MESH1 is a guanosine-3',5'-bis(diphosphate) 3'-pyrophosphohydrolase, here from an opisthokont. The site studied was a largely helical surface on which leucines lie among charged side chains, and the binder was a 78-residue minibinder with two helices. All structures and outcomes described here were computed, and none was verified by experiment.

Target sequence: MSSDSVLLLETAHFAAEKHKNQRRKDPEGTPYINHPIGVARILSHEGGVTDIEVLQAALLHDTVEDTDTSFAELEAAFGPKVARIVREVTDDKTLAKQERKRQQVEHAPHCSHQAKLVKLADKLYNLRDLNRCTPTGECFCGY

Starting binder sequence: RDKKKKKKKKEDKDEDDEFEYDYEYLLKEFLKTWRKERRRLRKRKKSSGSSKERRKRFKKFEESFKEVFREILEELRQ

This is the structural model for those sequences.
């Protein structure tokens, strides 16, 4: 069994390679990899989350949405549970706008509690990221 | 109930209790950060740009928070 440190570094390396040409939309063009690392840091350092698969999913949570990564690739590299958490986070973002409003009654608990942790940490990171934006007239982070 | 002893004894079923505690922590941090950022945006209104543009940014910030908070409440209901 690999140690958690090894698993996190392997996962971070994978995410960094996938996001290597992607930038945040802030005025400085911050490397995108800072976002998934920051989300994982919120969960582990601040939240005390020790579930390694949640932390791996946080590191990977934008790879399918923003890169050419597939869920099959994630499953092969990191196992089915990590891939499922990433799928749950990704599907919630992409399916959700009109269907969340229409399907409020039909939203049985499809979203695991692991995915809910990642989603909330993602929102917290983005809210805090507004503090980094230079006051240029509009905050490009969208909060 | 014994405060010194974990009342939550079931190994697999205790996962939901751990989620509830971790989620509540993150929610409290989100609300705390929201209040801090809201105050920060109010202060900046006087130092940059026109008052109409600052008011637009603040209104967008409030609208974005309402959407995020509604999503959080929906997650808690389930």
């Amino acid at each position: 069994m690999s140690s958690d440190s090894v698993l996190l570094l392997e996962t971070a390396h994978f995410a960094a390679e996938k996001h290597k040409n992607q930038r945040r939309k802030d005025p400085e063009g911050t490397p995108y990899i800072n976002h998934p690392i920051g989300v994982a840091r919120i969960l582990s350092h601040e939240g005390g989350v020790t579930d390694i698969e949640v932390l791996q999913a946080a590191l990977l949570h934008d790879t399918v949405e923003d890169t050419d990564t597939s869920f099959a690739e994630l499953e092969a590299a990191f196992g089915p549970k990590v891939a499922r958490i990433v799928r749950e986070v990704t599907d919630d973002k992409t399916l959700a706008k009109q269907e969340r409003k229409r399907q409020q009654v039909e939203h049985a608990p499809h979203c695991s509690h692991q995915a809910k942790l990642v989603k909330l940490a993602d929102k917290l990171y983005n809210l805090r990221d507004l503090n980094r934006c230079t006051p240029t007239g509009e905050c490009f982070c969208g909060y | 109930r014994d405060k010194k002893k974990k009342k939550k004894k079931k190994e697999d079923k205790d996962e939901d209790d751990e989620f509830e505690y971790d989620y509540e922590y993150l929610l409290k941090e989100f609300l705390k950060t929201w209040r801090k950022e809201r105050r920060r945006l109010r202060k900046r209104k006087k130092s940059s740009g026109s008052s109409k543009e600052r008011r637009k940014r603040f209104k967008k910030f409030e609208e974005s928070f309402k959407e995020v908070f509604r999503e959080i409440l929906e997650e808690l209901r389930q």

At the start, binder Phe19, Tyr23, Leu26, Phe30, Thr33 and Trp34 ran along a stretch of the target that includes Leu117, Leu120, Leu124 and Leu127. The second helix lay alongside, reaching target Lys119 and Lys123. Each mutant was made from the current lead, initially the starting design, and compared with it.

The first mutant, Phe65Ile, replaced a second-helix residue with no steady target contact. Modeling suggested that the binder lost affinity. No reliable pose was obtained, and the contacts offered no explanation, although the ring may have supported packing between the binder's helices.

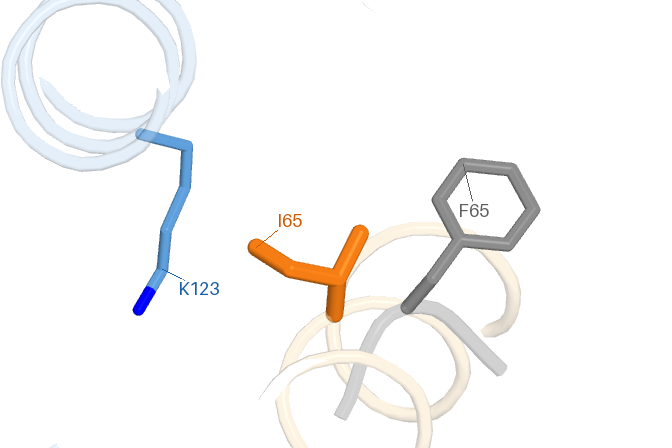
Phe65Ile near target Lys123, with the old side chain in gray, the new one in orange and target residues in blue. In every panel, a dashed line is a polar contact in that particular model; the text counts only contacts that most of the models share.

Glu15Leu + Asp22Tyr changed a glutamate without a steady partner and an aspartate resting on target Val49. This variant was predicted to bind more weakly than the current lead. Its placement was uncertain. Tyrosine may have been too bulky beside Val49, but the edits were not tested apart.

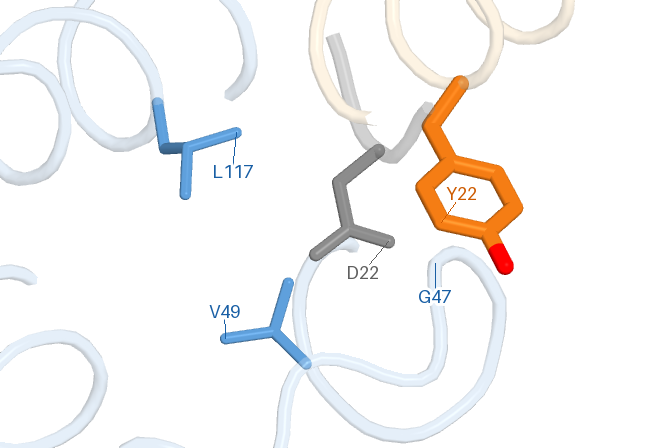
Asp22Tyr, overlaid on the earlier pose, with target Gly47, Val49 and Leu117.

Ile72Thr altered a side chain lying against target Leu120. There was reason to expect weaker binding. The mutant had no well-defined pose, perhaps because the smaller, more polar threonine covered the leucine poorly.

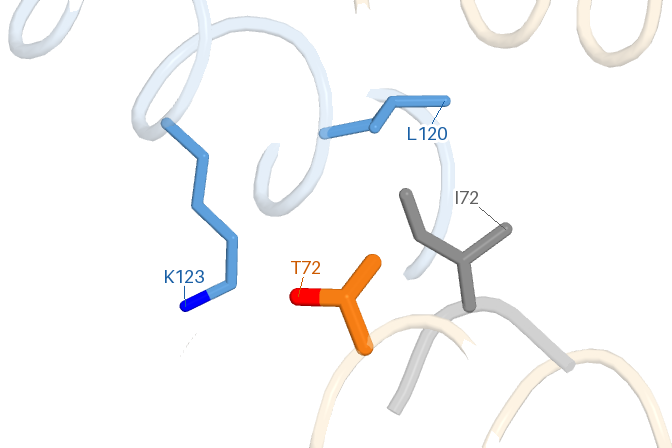
Ile72Thr with target Leu120 and Lys123.

In Tyr25His + Leu26Trp, the original tyrosine lay against target Glu46 and Gly47 and hydrogen-bonded to the Glu46 backbone, while the leucine touched target Leu120. The pair was flagged as probably binding more loosely. The complex could not be modeled with confidence; either loss of the tyrosine contacts or crowding by tryptophan could have been responsible.

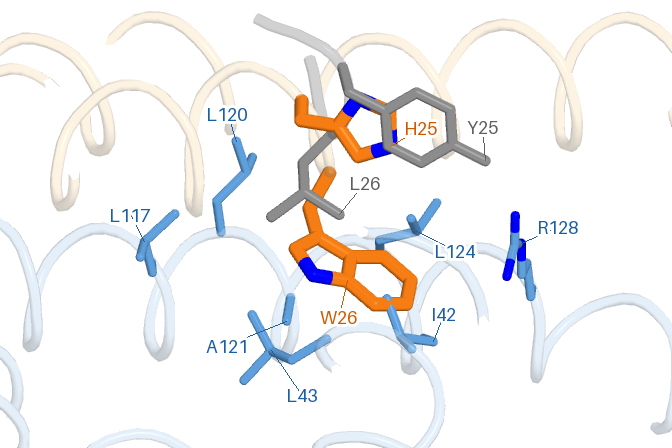
Tyr25His + Leu26Trp, overlaid on the earlier pose, with target residues including Ile42, Leu43, Leu117, Leu120 and Leu124.

Tyr23Glu replaced a ring that sat on target Lys116, Leu117 and Leu120. With this edit, engagement of the target appeared likely to be impaired. No dependable pose emerged. Burying a carboxylate against leucines presumably cost more than the nearby lysine could repay.

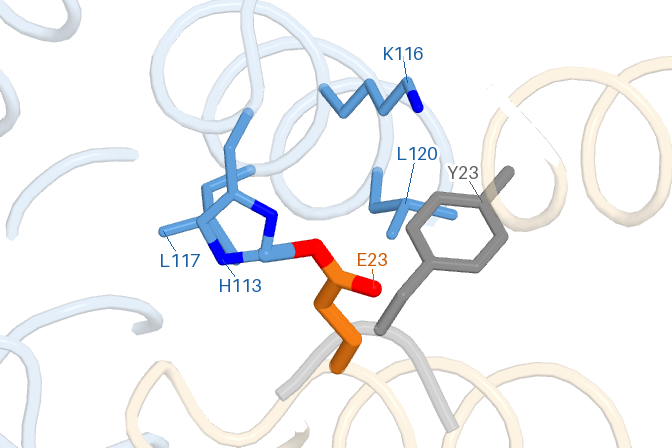
Tyr23Glu with target His113, Lys116, Leu117 and Leu120.

Asp22Gln + Glu75Ile removed two acids. Asp22 touched target Val49, while Glu75 touched target Lys116, formed a salt bridge with Lys119 and lay near the like-charged Asp92. Evaluation suggested better binding, and the mutant became the current lead. In a shifted pose, Gln22 kept Val49 and hydrogen-bonded to the backbone of target Gly48, and Ile75 lay against both lysines. The new hydrogen bond, relief of repulsion and packing on the lysines' hydrocarbon stems were all plausible contributors, and neither edit could be credited alone.

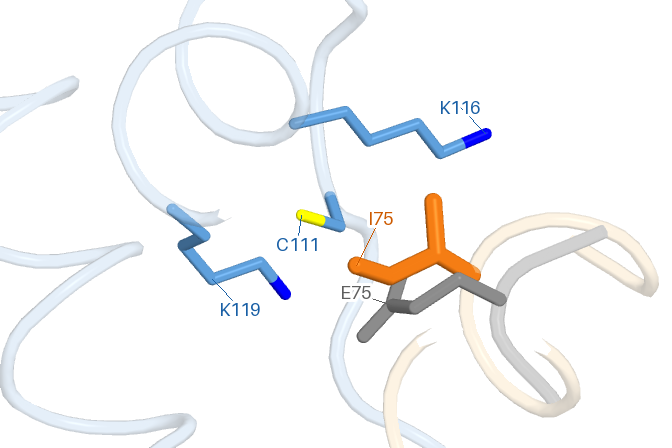
Glu75Ile with target Cys111, Lys116 and Lys119.

Phe19Leu + Arg70Lys changed a ring contacting target His113, Lys116 and Leu117, and an arginine with no steady partner. Modeling indicated a loss of affinity. The pose moved and Leu19 no longer reached Lys116, although binder Ile75 gained target Leu120. Lys70 remained without a steady contact, so the smaller residue at position 19 was the likelier, though unproven, cause.

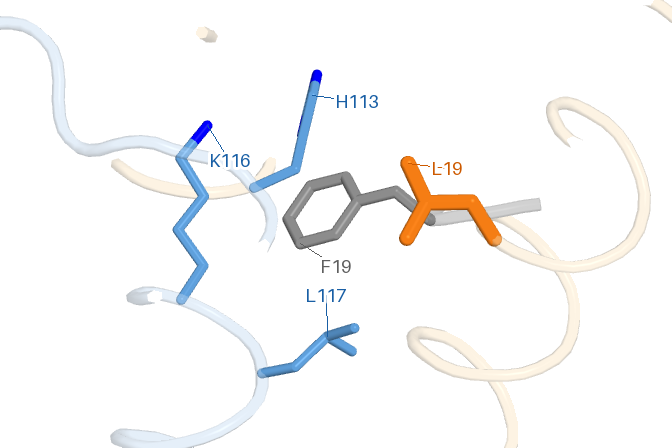
Phe19Leu with target His113, Lys116 and Leu117.

Arg57Trp replaced an arginine that had no steady target contact in the current lead. This variant was predicted to be a stronger binder and was carried forward. Trp57 settled on target Pro135 and Phe140, suggesting that the indole had found a nonpolar loop surface. As the pose adjusted, binder Phe65 reached target Leu127, Gln78 hydrogen-bonded to target Lys119, and Ile72 replaced Val68 against target Lys123.

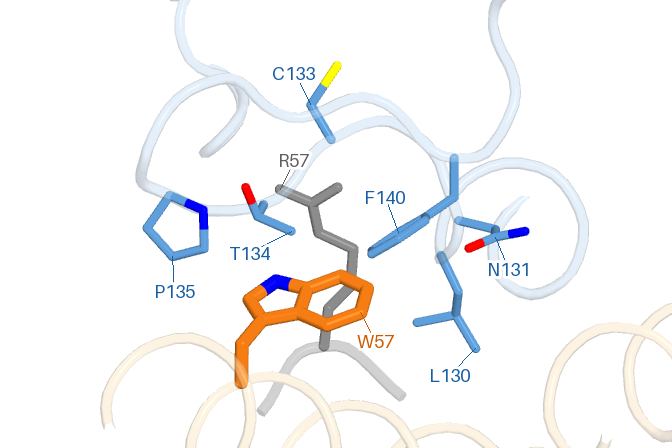
Arg57Trp with target Leu130, Asn131, Cys133, Thr134, Pro135 and Phe140.

Leu26Met + Thr33Tyr altered residues touching target Leu120 and Leu127, respectively. Binding was expected to be much weaker. No credible pose was found. A longer side chain at either position may have overfilled the center of the interface, but their effects could not be separated.

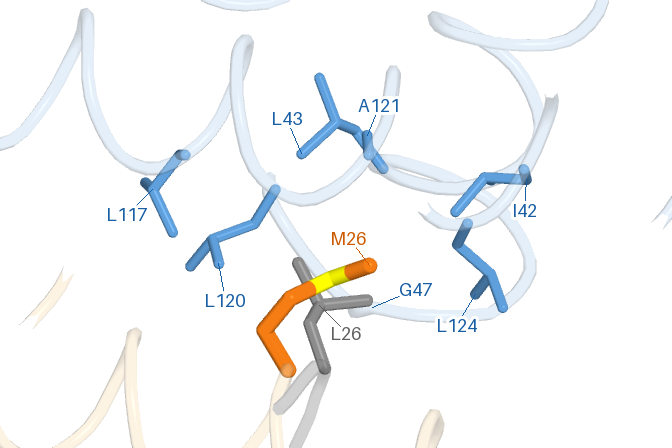
Leu26Met with target residues including Ile42, Leu43, Leu117, Leu120 and Leu124.

Tyr23Phe removed the hydroxyl from the ring on target Lys116, Leu117 and Leu120. It was flagged as probably binding more tightly and became the current lead. Phe23 kept the same partners. Elsewhere, binder Leu26 reached target Gly47, Arg44 reached target Glu138, and Glu37 formed a salt bridge with target Arg132, while the bridge from binder Glu29 to target Arg128 was lost. Together with Tyr23Glu, this implied that the position suited a wholly nonpolar ring.

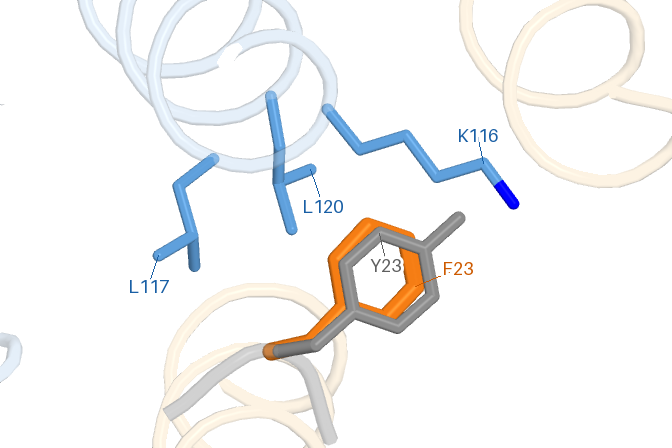
Tyr23Phe with target Lys116, Leu117 and Leu120.

Asp2Ser changed an N-terminal residue with no steady target contact. Engagement appeared likely to be preserved, and the current lead was kept. Ser2 likewise had no partner, consistent with its distance from the interface, although binder Arg44 stopped packing against target Glu138.

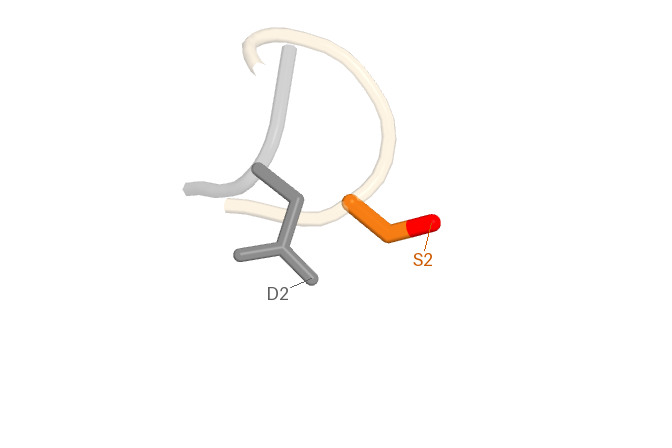
Asp2Ser, with no target residue near enough to be drawn.

In Ile72Gln + Gln78His, the isoleucine had rested on target Lys123. The terminal glutamine had hydrogen-bonded to target Asp92 and Lys119, touched Cys111 and bonded through its backbone to Lys116. Evaluation suggested far poorer binding. The pose was unresolved. A polar residue at position 72 may have been unfavorable, as with threonine, but disruption of the terminal hydrogen bonds was also plausible.

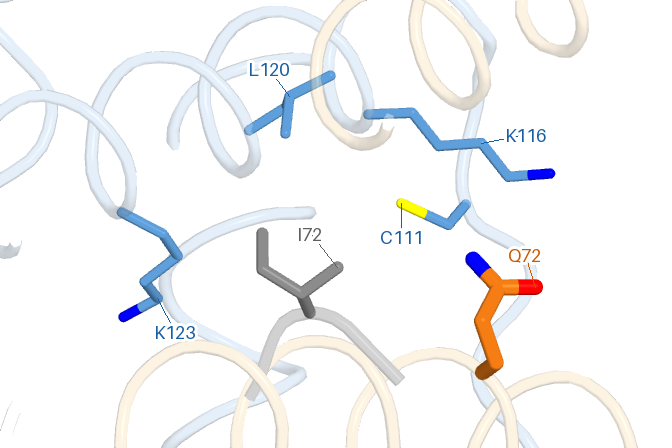
Ile72Gln, overlaid on the earlier pose, with target Cys111, Lys116, Leu120 and Lys123.

Trp57Phe reduced a side chain that by now spanned target Asn131 through Pro135 and Phe140 and hydrogen-bonded to the Cys133 backbone. Modeling suggested that affinity fell. Phe57 retained only Phe140, and the salt bridges from binder Glu37 and Arg44 were lost while that from Glu29 returned. The loop seemed to need the breadth of the indole and its NH donor.

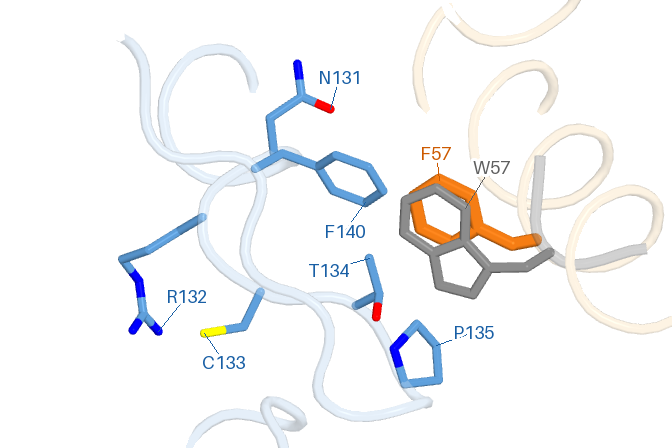
Trp57Phe with target Asn131, Arg132, Cys133, Thr134, Pro135 and Phe140.

Tyr25Glu replaced the ring lying on target Glu46. This variant was predicted to be a weaker binder. Glu25 only grazed Glu46, and although binder Gln22 and Leu26 gained contacts nearby, Glu37 and Trp57 lost target Arg132. Exchanging a packing surface for a like charge probably accounted for the result.

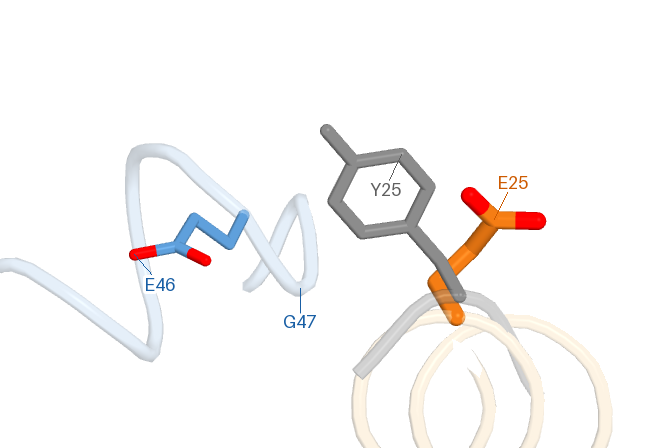
Tyr25Glu with target Glu46 and Gly47.

Gln22Met removed the amide that bonded to the backbone of target Gly48 and touched Val49. There was reason to expect much weaker binding. Met22 lay instead against target Leu117 and Leu120, while binder Phe23 lost target Lys116 and Trp34 lost target Leu127. Methionine cannot donate the hydrogen bond, and its move toward the leucines may have unsettled the helix's fit.

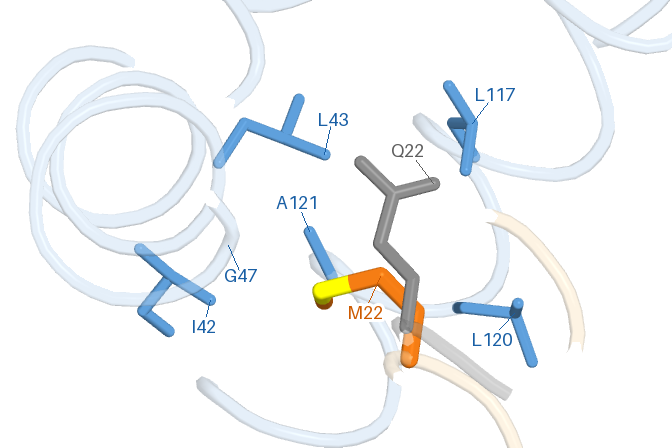
Gln22Met, with the earlier binder overlaid on the new pose, near target residues including Gly47, Leu117 and Leu120.

Phe30Tyr added a hydroxyl to the ring among target Lys123, Leu124 and Leu127. It was flagged as probably binding far more loosely. Tyr30 kept those partners, so its own contacts did not explain the change, but binder Glu37 and Trp57 lost target Arg132. As at position 23, a hydroxyl may have been costly to bury against leucines.

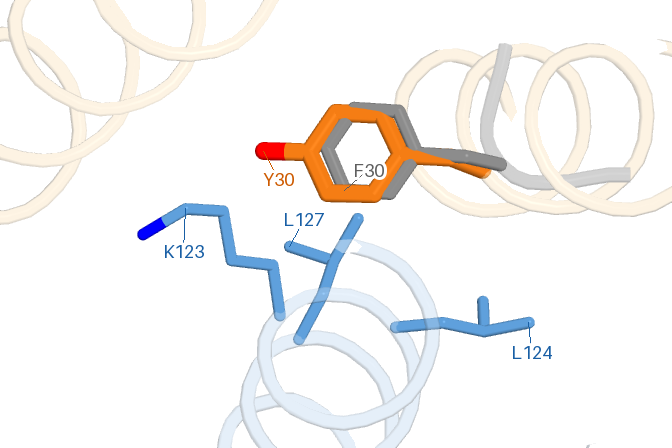
Phe30Tyr with target Lys123, Leu124 and Leu127.

Trp34Ile replaced the indole resting on target Leu127. Engagement appeared likely to be severely impaired. Ile34 scarcely reached the leucine, and the bridge from binder Glu37 to target Arg132 was lost. A nonpolar side chain was apparently insufficient without the size of tryptophan.

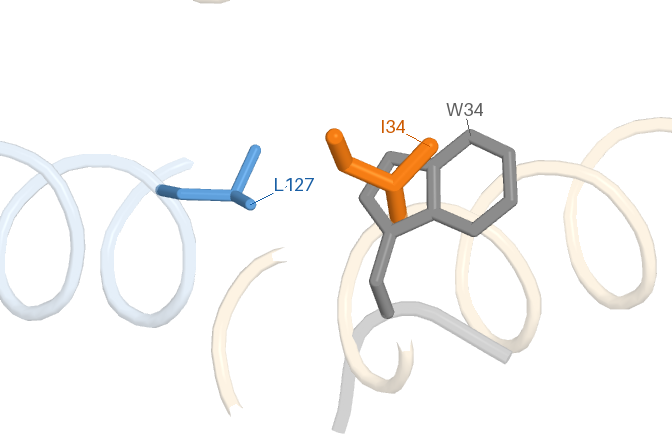
Trp34Ile with target Leu127.

In Arg40Gln + Leu41Glu, the arginine had lain against target Phe140 and Tyr143 and hydrogen-bonded to the latter, despite the nearby positive charge of target Arg132. The leucine had only brushed Phe140. Evaluation suggested much poorer binding. The pose shifted, leaving Gln40 in marginal contact with target Asn131 and Glu41 without a partner, and binder Glu37 and Arg44 lost their salt bridges. Losing the arginine's packing on the aromatic rings was a likely cause, though the added acid may have contributed.

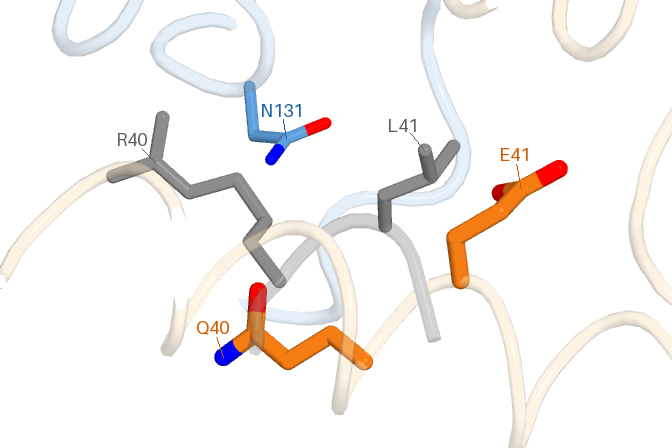
Arg40Gln + Leu41Glu, with the earlier binder overlaid on the new pose, near target Asn131.

The best design overall carried Asp22Gln + Tyr23Phe + Arg57Trp + Glu75Ile. It was predicted to bind far better than the starting design, and its interface was modeled with confidence.

Final binder sequence: RDKKKKKKKKEDKDEDDEFEYQFEYLLKEFLKTWRKERRRLRKRKKSSGSSKERRKWFKKFEESFKEVFREILEILRQ

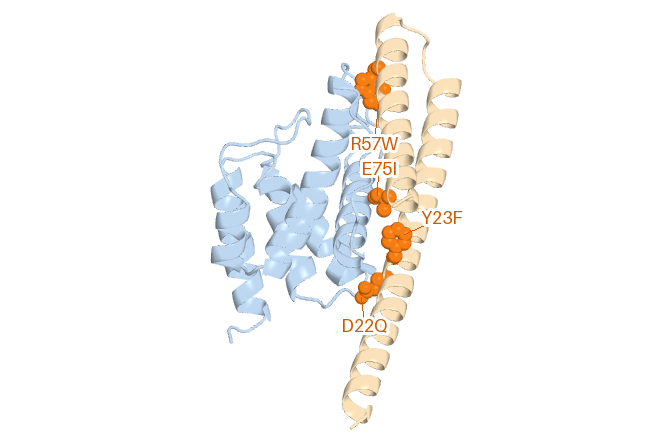
The final complex, with the target in pale blue, the binder in pale orange and side chains differing from the start as orange spheres.

The predictions favored a binder that covered the target's leucines, from Leu117 to Leu127, with nonpolar side chains: phenylalanine at binder positions 23 and 30, tryptophan at 34 and, less certainly, phenylalanine at 19 and leucine at 26. Phe65 and Ile72 were also best retained on the second helix. At one end of this strip, the models favored glutamine at 22 for the target's Gly48 backbone, tyrosine at 25 against target Glu46, and isoleucine at 75 along target Lys116 and Lys119, although that isoleucine was introduced only together with Gln22. At the other end, they favored tryptophan at 57 across the target loop around Pro135 and Phe140, supported by binder Arg40 and by salt bridges from Glu37 and Arg44 to target Arg132 and Glu138. The alternative bridge from binder Glu29 to target Arg128 recurred in mutants predicted to be weaker and seemed a poor substitute. The predictions argued against hydroxyls or charges on the leucine surface, an acid at position 25, methionine at 22, and smaller replacements for the interface's aromatic residues.